The target is an HxlR family transcriptional regulator from Alphaproteobacteria.

Target sequence: MNVTNKTLLPECEVDLLLRKLMSKWTAHILWILLMHGEQRFGYLRKQLVYVSPKVLTDRLRMLEDEGYVVRTFVAQVPPKVSYRLSDRGAEIAKIVHQLVELAAELPDISRS

Starting minibinder: GDEEAEKVVKSFKSKKELVDFMMDNMPEFFLELDEGDANPAYLLRKFSKEELEEKIFKWLKKQQ

Here is the predicted structure of the unmutated complex.
Amino acid sequence: MNVTNKTLLPECEVDLLLRKLMSKWTAHILWILLMHGEQRFGYLRKQLVYVSPKVLTDRLRMLEDEGYVVRTFVAQVPPKVSYRLSDRGAEIAKIVHQLVELAAELPDISRS
Amino acid sequence: GDEEAEKVVKSFKSKKELVDFMMDNMPEFFLELDEGDANPAYLLRKFSKEELEEKIFKWLKKQQ
């Protein structure tokens, strides 16, 4: 048996990006922002059933750091923070939407 | 500055409004809490109105 290189390529830019995009809630956040536009943290938290505020914060910070989400601060009284897709983020979210459309066409494998 | 942040803090009429503001605008605060504690009921129970006002005041100053 030829022993192949077992090292995954976790530092590969594509692999690292996919791991981030496939983390729980991430694709769903992008999809919500595509479908419903700019939203507040509380709205996202309510739509993502059972997401903890800490996990949601972490995901939003990652998405902002990667350039997919823009955090907006409106200096009014009281100030308002909201999140929207960047152009790049919208491109990713459209791919997620295609996955959602495909999943809706798939037959239900199990019934209870 | 301080004057702008004080004006915002004074605009809140109740502890609930302070908590609602924190929940919608200050998510980084949740990184300081245990997983189950980042919710409105906990904030209402754990902190006084004055403590919440101070947290919001400090946060507003950092945004400038």

Every structure and binding outcome here is a computed prediction; none has been measured.

D24->V + E28->Q + A38->M is expected to weaken the complex greatly. In the starting binder, D24 hydrogen-bonds to the backbone of the target's G42, E28 forms a salt bridge with its R71, and A38 rests against its P53. The variant cannot be placed reliably. Valine has no polar side chain and glutamine no charge, so lost polar pairing is a plausible cause.

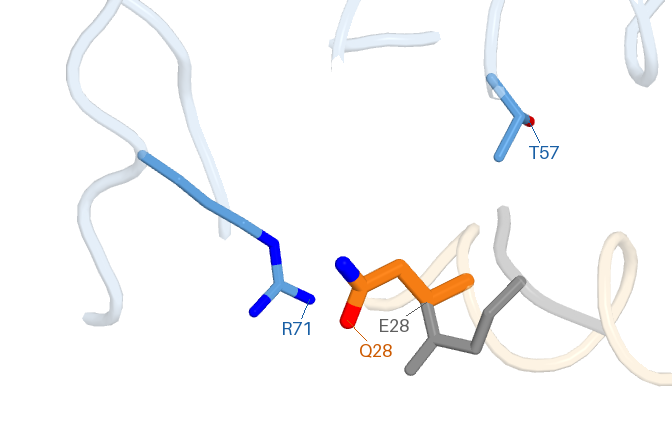
E28->Q near the target's T57 and R71, with the variant overlaid on the earlier pose, the old side chain gray, the new one orange and target residues blue. Each close-up shows one of several predicted models, with close polar atoms joined by dashes; the discussion ignores those that don't recur across predictions.

For the P27->D + A38->L variant, binding probably stays about the same. The binder's P27, in helix 3, lies against the target's F41 and T57. Aspartate keeps the F41 contact and a backbone hydrogen bond to T57, and adds a salt bridge with R71 and a hydrogen bond to Y83. However, the binder's L38 only grazes the target's P53, and its E35 loses a hydrogen bond to the target's S52. Gains and losses may cancel, and the starting design stays.

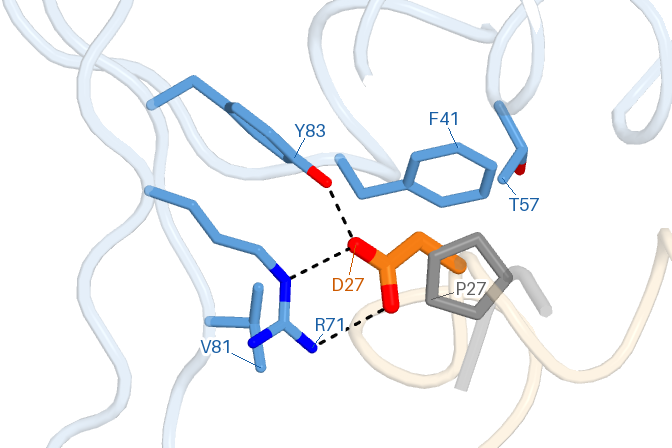
P27->D beside the target's F41, T57, R71 and Y83.

As a variant of the starting design, P27->I + L33->P + D34->L is predicted to be a far weaker binder. No dependable pose emerges. The backbone of the binder's L33 had hydrogen-bonded to the target's K54, which D34 only brushes. Moving a rigid proline out of helix 3 and into the following loop may distort this stretch.

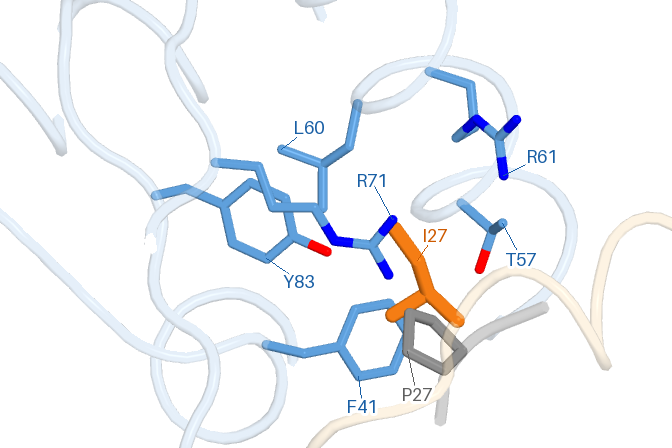
P27->I among the target's F41, T57, R61, R71 and Y83.

With K7->E + L31->I + L33->M in place, the binder is predicted to underperform the starting design. Its L31 had leaned on the target's T57 and R61, while its K7 hardly reaches the target's V77. Beta-branched isoleucine may suit helix 3 less well than leucine, but the variant's position is too uncertain to show this.

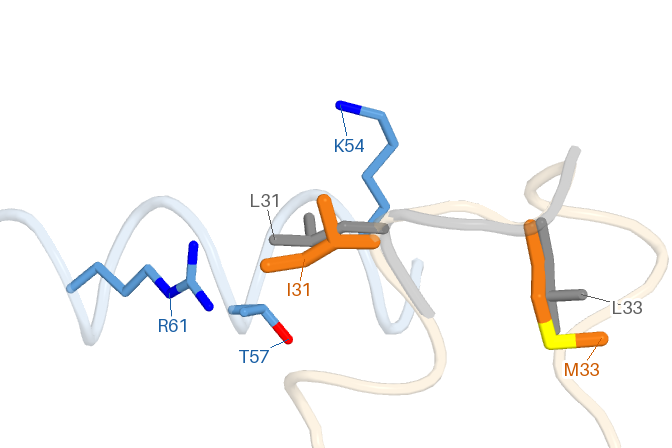
L31->I + L33->M near the target's K54, T57 and R61.

Predicted binding, given F12->M + D24->Y, drops sharply, leaving no trustworthy pose. The binder's F12 had covered the target's P78, a typical pairing of an aromatic ring with proline. Methionine gives up that ring, while tyrosine puts bulk where a short acid met the target's G42 backbone. Either could be responsible.

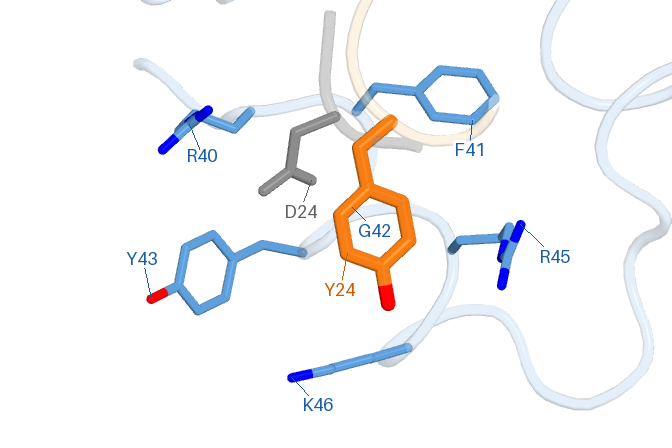
D24->Y near the target's R40, G42, R45 and K46.

F12->L + F21->E + A38->I is expected to weaken the complex. The binder's F12 and F21 together cover the target's P78, and F21 also meets P79. The variant has no settled placement, plausibly because both rings are gone and a charge now faces a nonpolar loop.

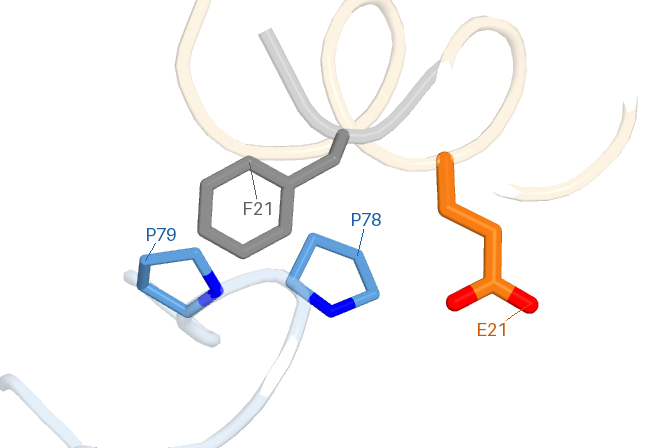
F21->E beside the target's P78 and P79.

For the N25->F variant, binding probably deteriorates severely. The binder's N25, in helix 2, hydrogen-bonds to the target's R40 and to the backbone of its V81. Phenylalanine's side chain can make neither bond and needs much more room. The complex is no longer modelled with confidence, and this lone substitution suggests a site for a small polar residue.

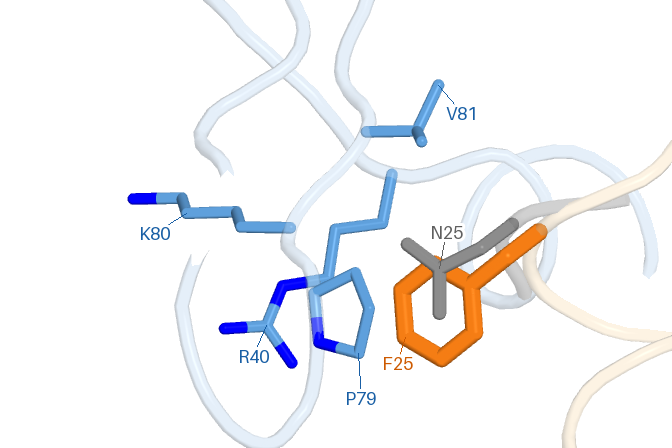
N25->F among the target's R40, P79, K80 and V81.

As a variant of the starting design, F30->H is a weaker binder in the prediction, with no reliable pose. The binder's F30, in helix 3, sits against the target's F41 and P53. Histidine keeps a ring but is smaller and more polar, so this patch appears to prefer a large hydrophobic partner.

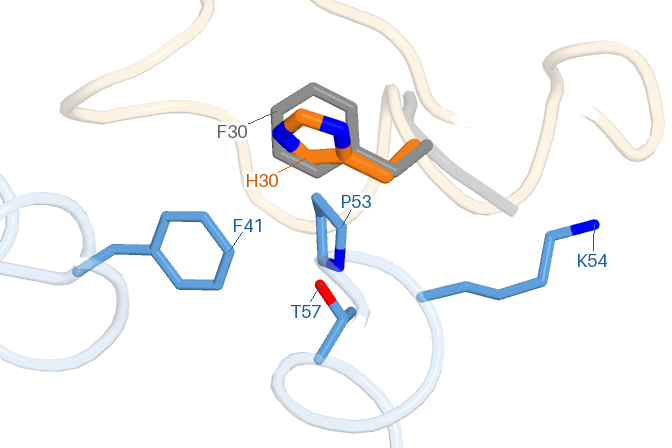
F30->H near the target's F41 and P53.

With F21->M + F30->V in place, the binder is expected to fall short of the starting design. Both new side chains are hydrophobic, yet the pose is uncertain. Greasiness alone seems insufficient to replace the rings against the target's P78 and P79 and its F41 and P53, though the two losses cannot be separated.

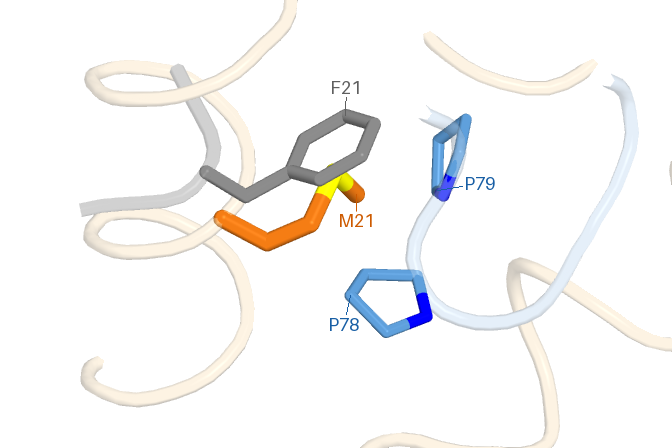
F21->M beside the target's P78 and P79.

Computed binding, given E28->D + F30->I + L33->Q, drops steeply, and no clear pose remains. The variant shortens the acid that paired with the target's R71, removes the ring against its F41 and P53, and changes the loop residue next to its K54. The result fits the earlier losses at binder position 30 without isolating any substitution.

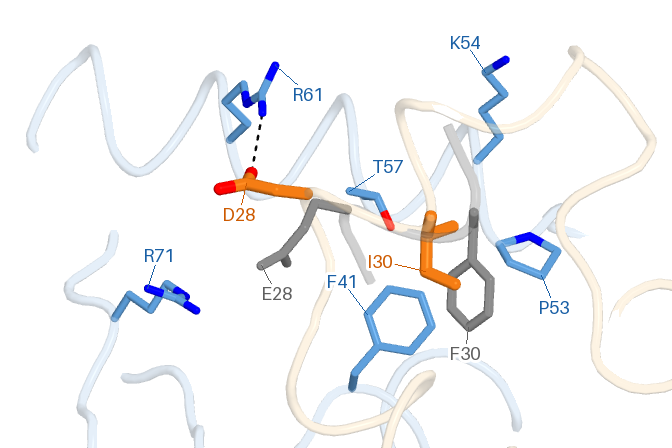
F30->I + E28->D near the target's F41, P53, R61 and R71.

M22->I + Q63->E is expected to strengthen the complex greatly. Binder position 22 makes no lasting target contact with either residue. At position 63, in helix 5, glutamate keeps glutamine's contact with the target's F73 and adds a salt bridge with its R71. That charge pair is the visible explanation, although I22 could help indirectly. Both substitutions are carried forward in the best design so far.

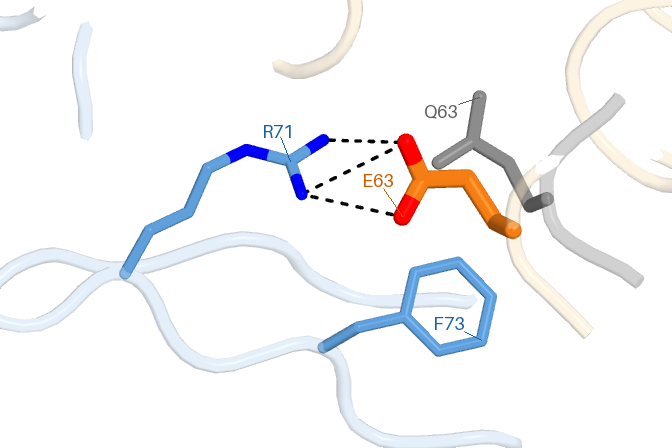
Q63->E beside the target's R71 and F73.

For the L60->M + E63->L variant, binding probably deteriorates greatly. Leucine at binder position 63 cannot form the salt bridge with the target's R71, and methionine replaces a leucine that touched the target's P79. With no credible pose to inspect, the lost charge is a likely but unproven cause.

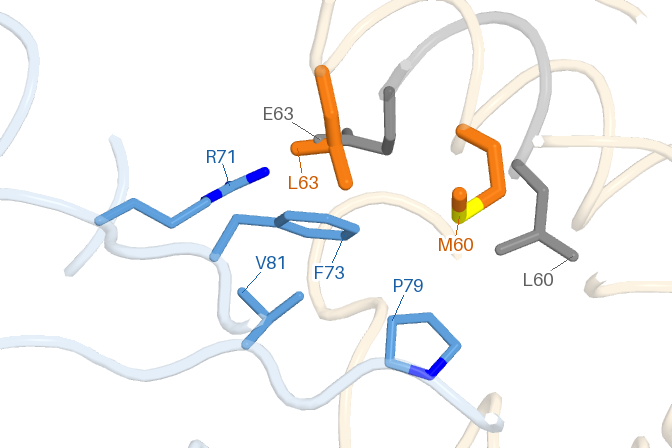
E63->L + L60->M near the target's R71, F73 and P79.

As a variant of the best design so far, P27->E + E35->D + E50->K is predicted to be a weaker binder. Its E27 bonds to the target's R71 and Y83, as aspartate did, its D35 keeps the hydrogen bond to the target's S52, and position 50 stays out of contact. Meanwhile, the binder's D24 and L33 lose their hydrogen bonds to the target's G42 and K54. The extra bonds at position 27 again bring no net gain, perhaps because neighboring contacts shift.

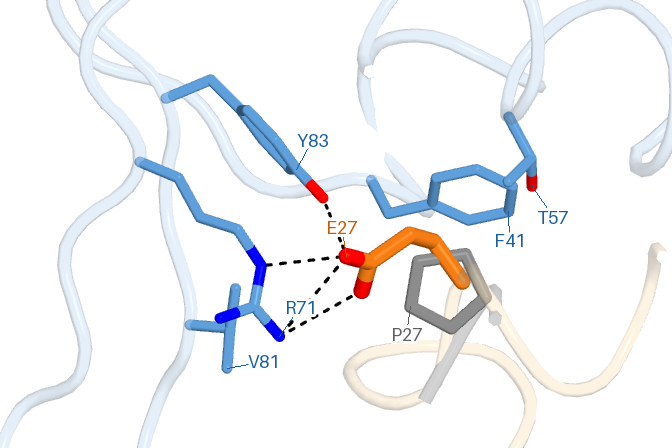
P27->E among the target's F41, T57, R71 and Y83.

With E28->D in place, the binder is predicted to outperform the best design so far. In that design, its E28 only skims the target's T57 and R71, and R71 is paired with the binder's E63. The shorter aspartate forms a salt bridge with the target's R61, apparently giving each acid an arginine to pair with. D28 is kept, even though it had appeared in an earlier losing combination.

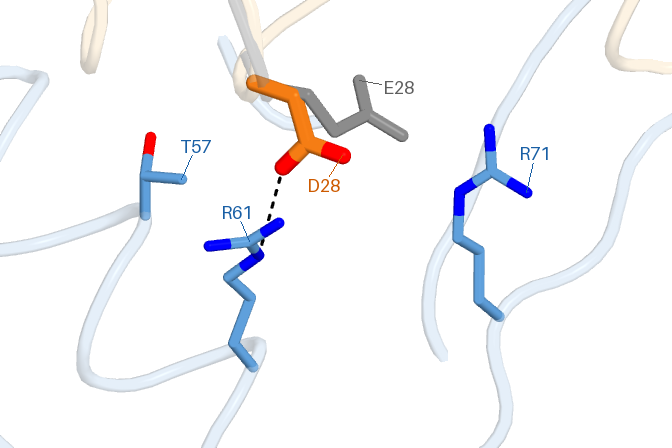
E28->D near the target's T57, R61 and R71.

Modelled binding, given F12->A + D24->W + D28->S, drops heavily. The variant strips the ring from the target's P78, puts a bulky indole by its G42 and gives up the salt bridge with its R61. Any of these could explain why no convincing pose is found.

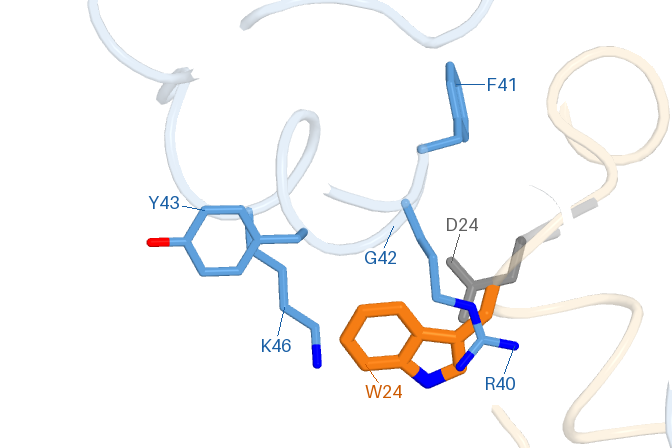
D24->W near the target's R40, F41, G42 and K46.

K7->I is expected to weaken the complex greatly. Old and new side chains alike, in the binder's helix 1, only brush the target's V77. Elsewhere, the binder's D24 loses its hydrogen bond to the target's G42, and its E35 gains contact with the target's S52. These small shifts do not explain so large a loss.

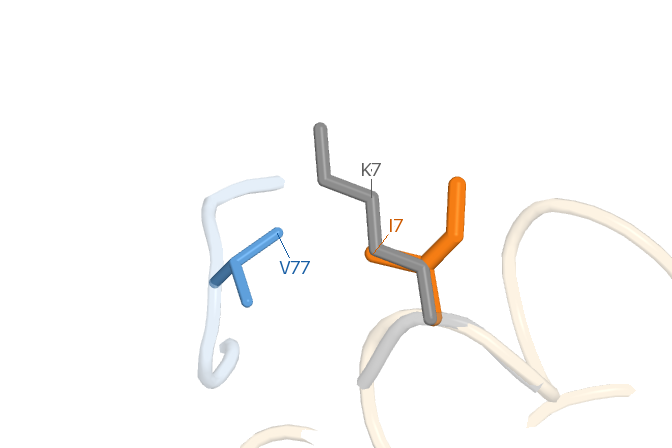
K7->I beside the target's V77.

For the M23->L + N25->D + L31->A variant, binding probably improves. The binder's D25 turns the hydrogen bond with the target's R40 into a salt bridge, keeps the bond to the V81 backbone and touches K80. Its L23 lies against the target's R45 and bonds to it through the backbone, while its D24 gains a salt bridge with that arginine. Its A31 gives up leucine's contacts with the target's T57 and R61 but takes over the backbone bond to K54 from the binder's L33. Better charge matching plausibly drives the gain, and all three substitutions are carried forward.

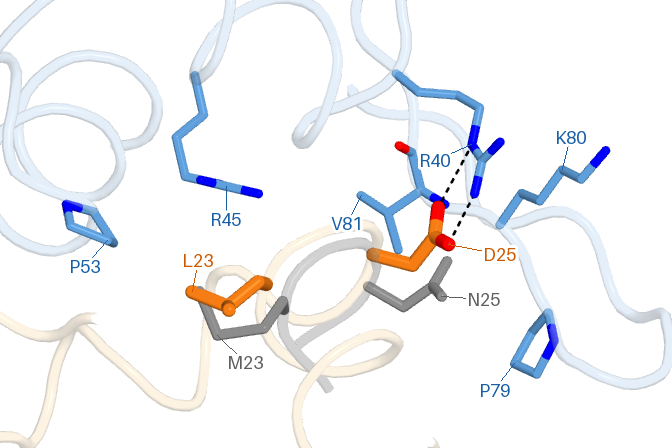
N25->D + M23->L near the target's R40, R45, K80 and V81.

As a variant of the best design so far, D25->N is predicted to be a much weaker binder, with no secure pose. Asparagine has nearly the same shape but no charge, which points to the salt bridge with the target's R40. Earlier designs tolerated asparagine, so the need for the acid seems to depend on the accompanying substitutions.

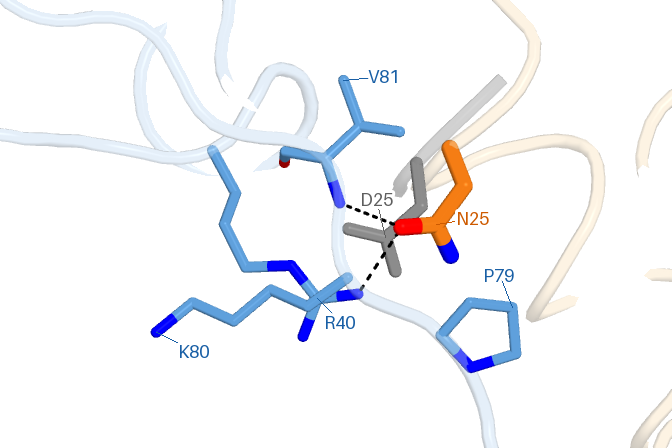
D25->N among the target's R40, K80 and V81.

With L23->M in place, the binder roughly matches the best design so far in the prediction. Methionine makes the same backbone hydrogen bond and side-chain contact with the target's R45. Leucine therefore seems inessential to the earlier gain, though it stays in the design.

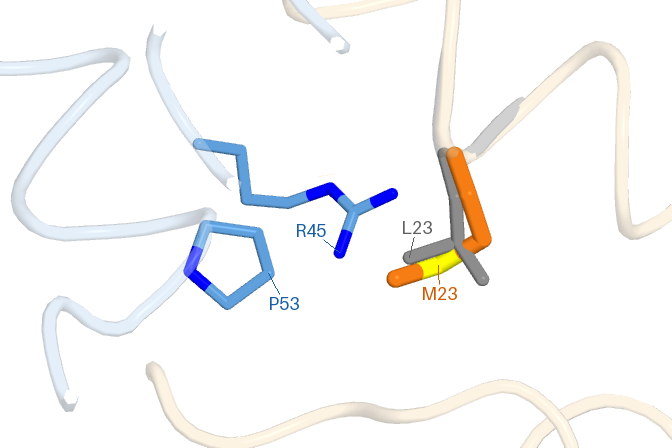
L23->M near the target's R45 and P53.

The best design overall carries M22->I + M23->L + N25->D + E28->D + L31->A + Q63->E. It has a confidently modelled interface and is predicted to bind far better than the starting design.

Final sequence: GDEEAEKVVKSFKSKKELVDFILDDMPDFFAELDEGDANPAYLLRKFSKEELEEKIFKWLKKEQ

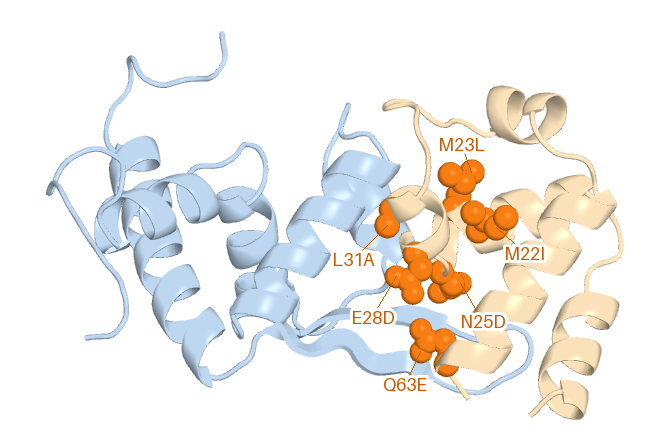
The final complex, with the target pale blue, the binder pale orange and side chains that differ from the start shown as orange spheres.

The predictions favor a binder that meets this target's basic residues with well-placed acids. In the final model, the binder's D25 pairs with the target's R40, D24 with R45 and K46, D28 with R61 and R71, and E63 with R71. Single substitutions support aspartate at positions 25 and 28, while the evidence for 24 and 63 comes from combinations. A further acid at 27 brings no net benefit in the variants tried, and proline remains there against the target's F41, T57 and V81.

Nonpolar surfaces carry the rest. The predictions favor phenylalanine at binder position 30 against the target's F41 and P53 and, less certainly, at 12 and 21 over its P78 and P79 loop. The binder's W59, never varied, and L60 cover the target's F73. Position 23 accepts leucine or methionine, and alanine is accommodated at 31. The changes to avoid, according to the predictions, are bulky or uncharged replacements for the interface acids, smaller or polar replacements for the phenylalanines, and isoleucine in place of K7, which is costly despite that residue's modest contact.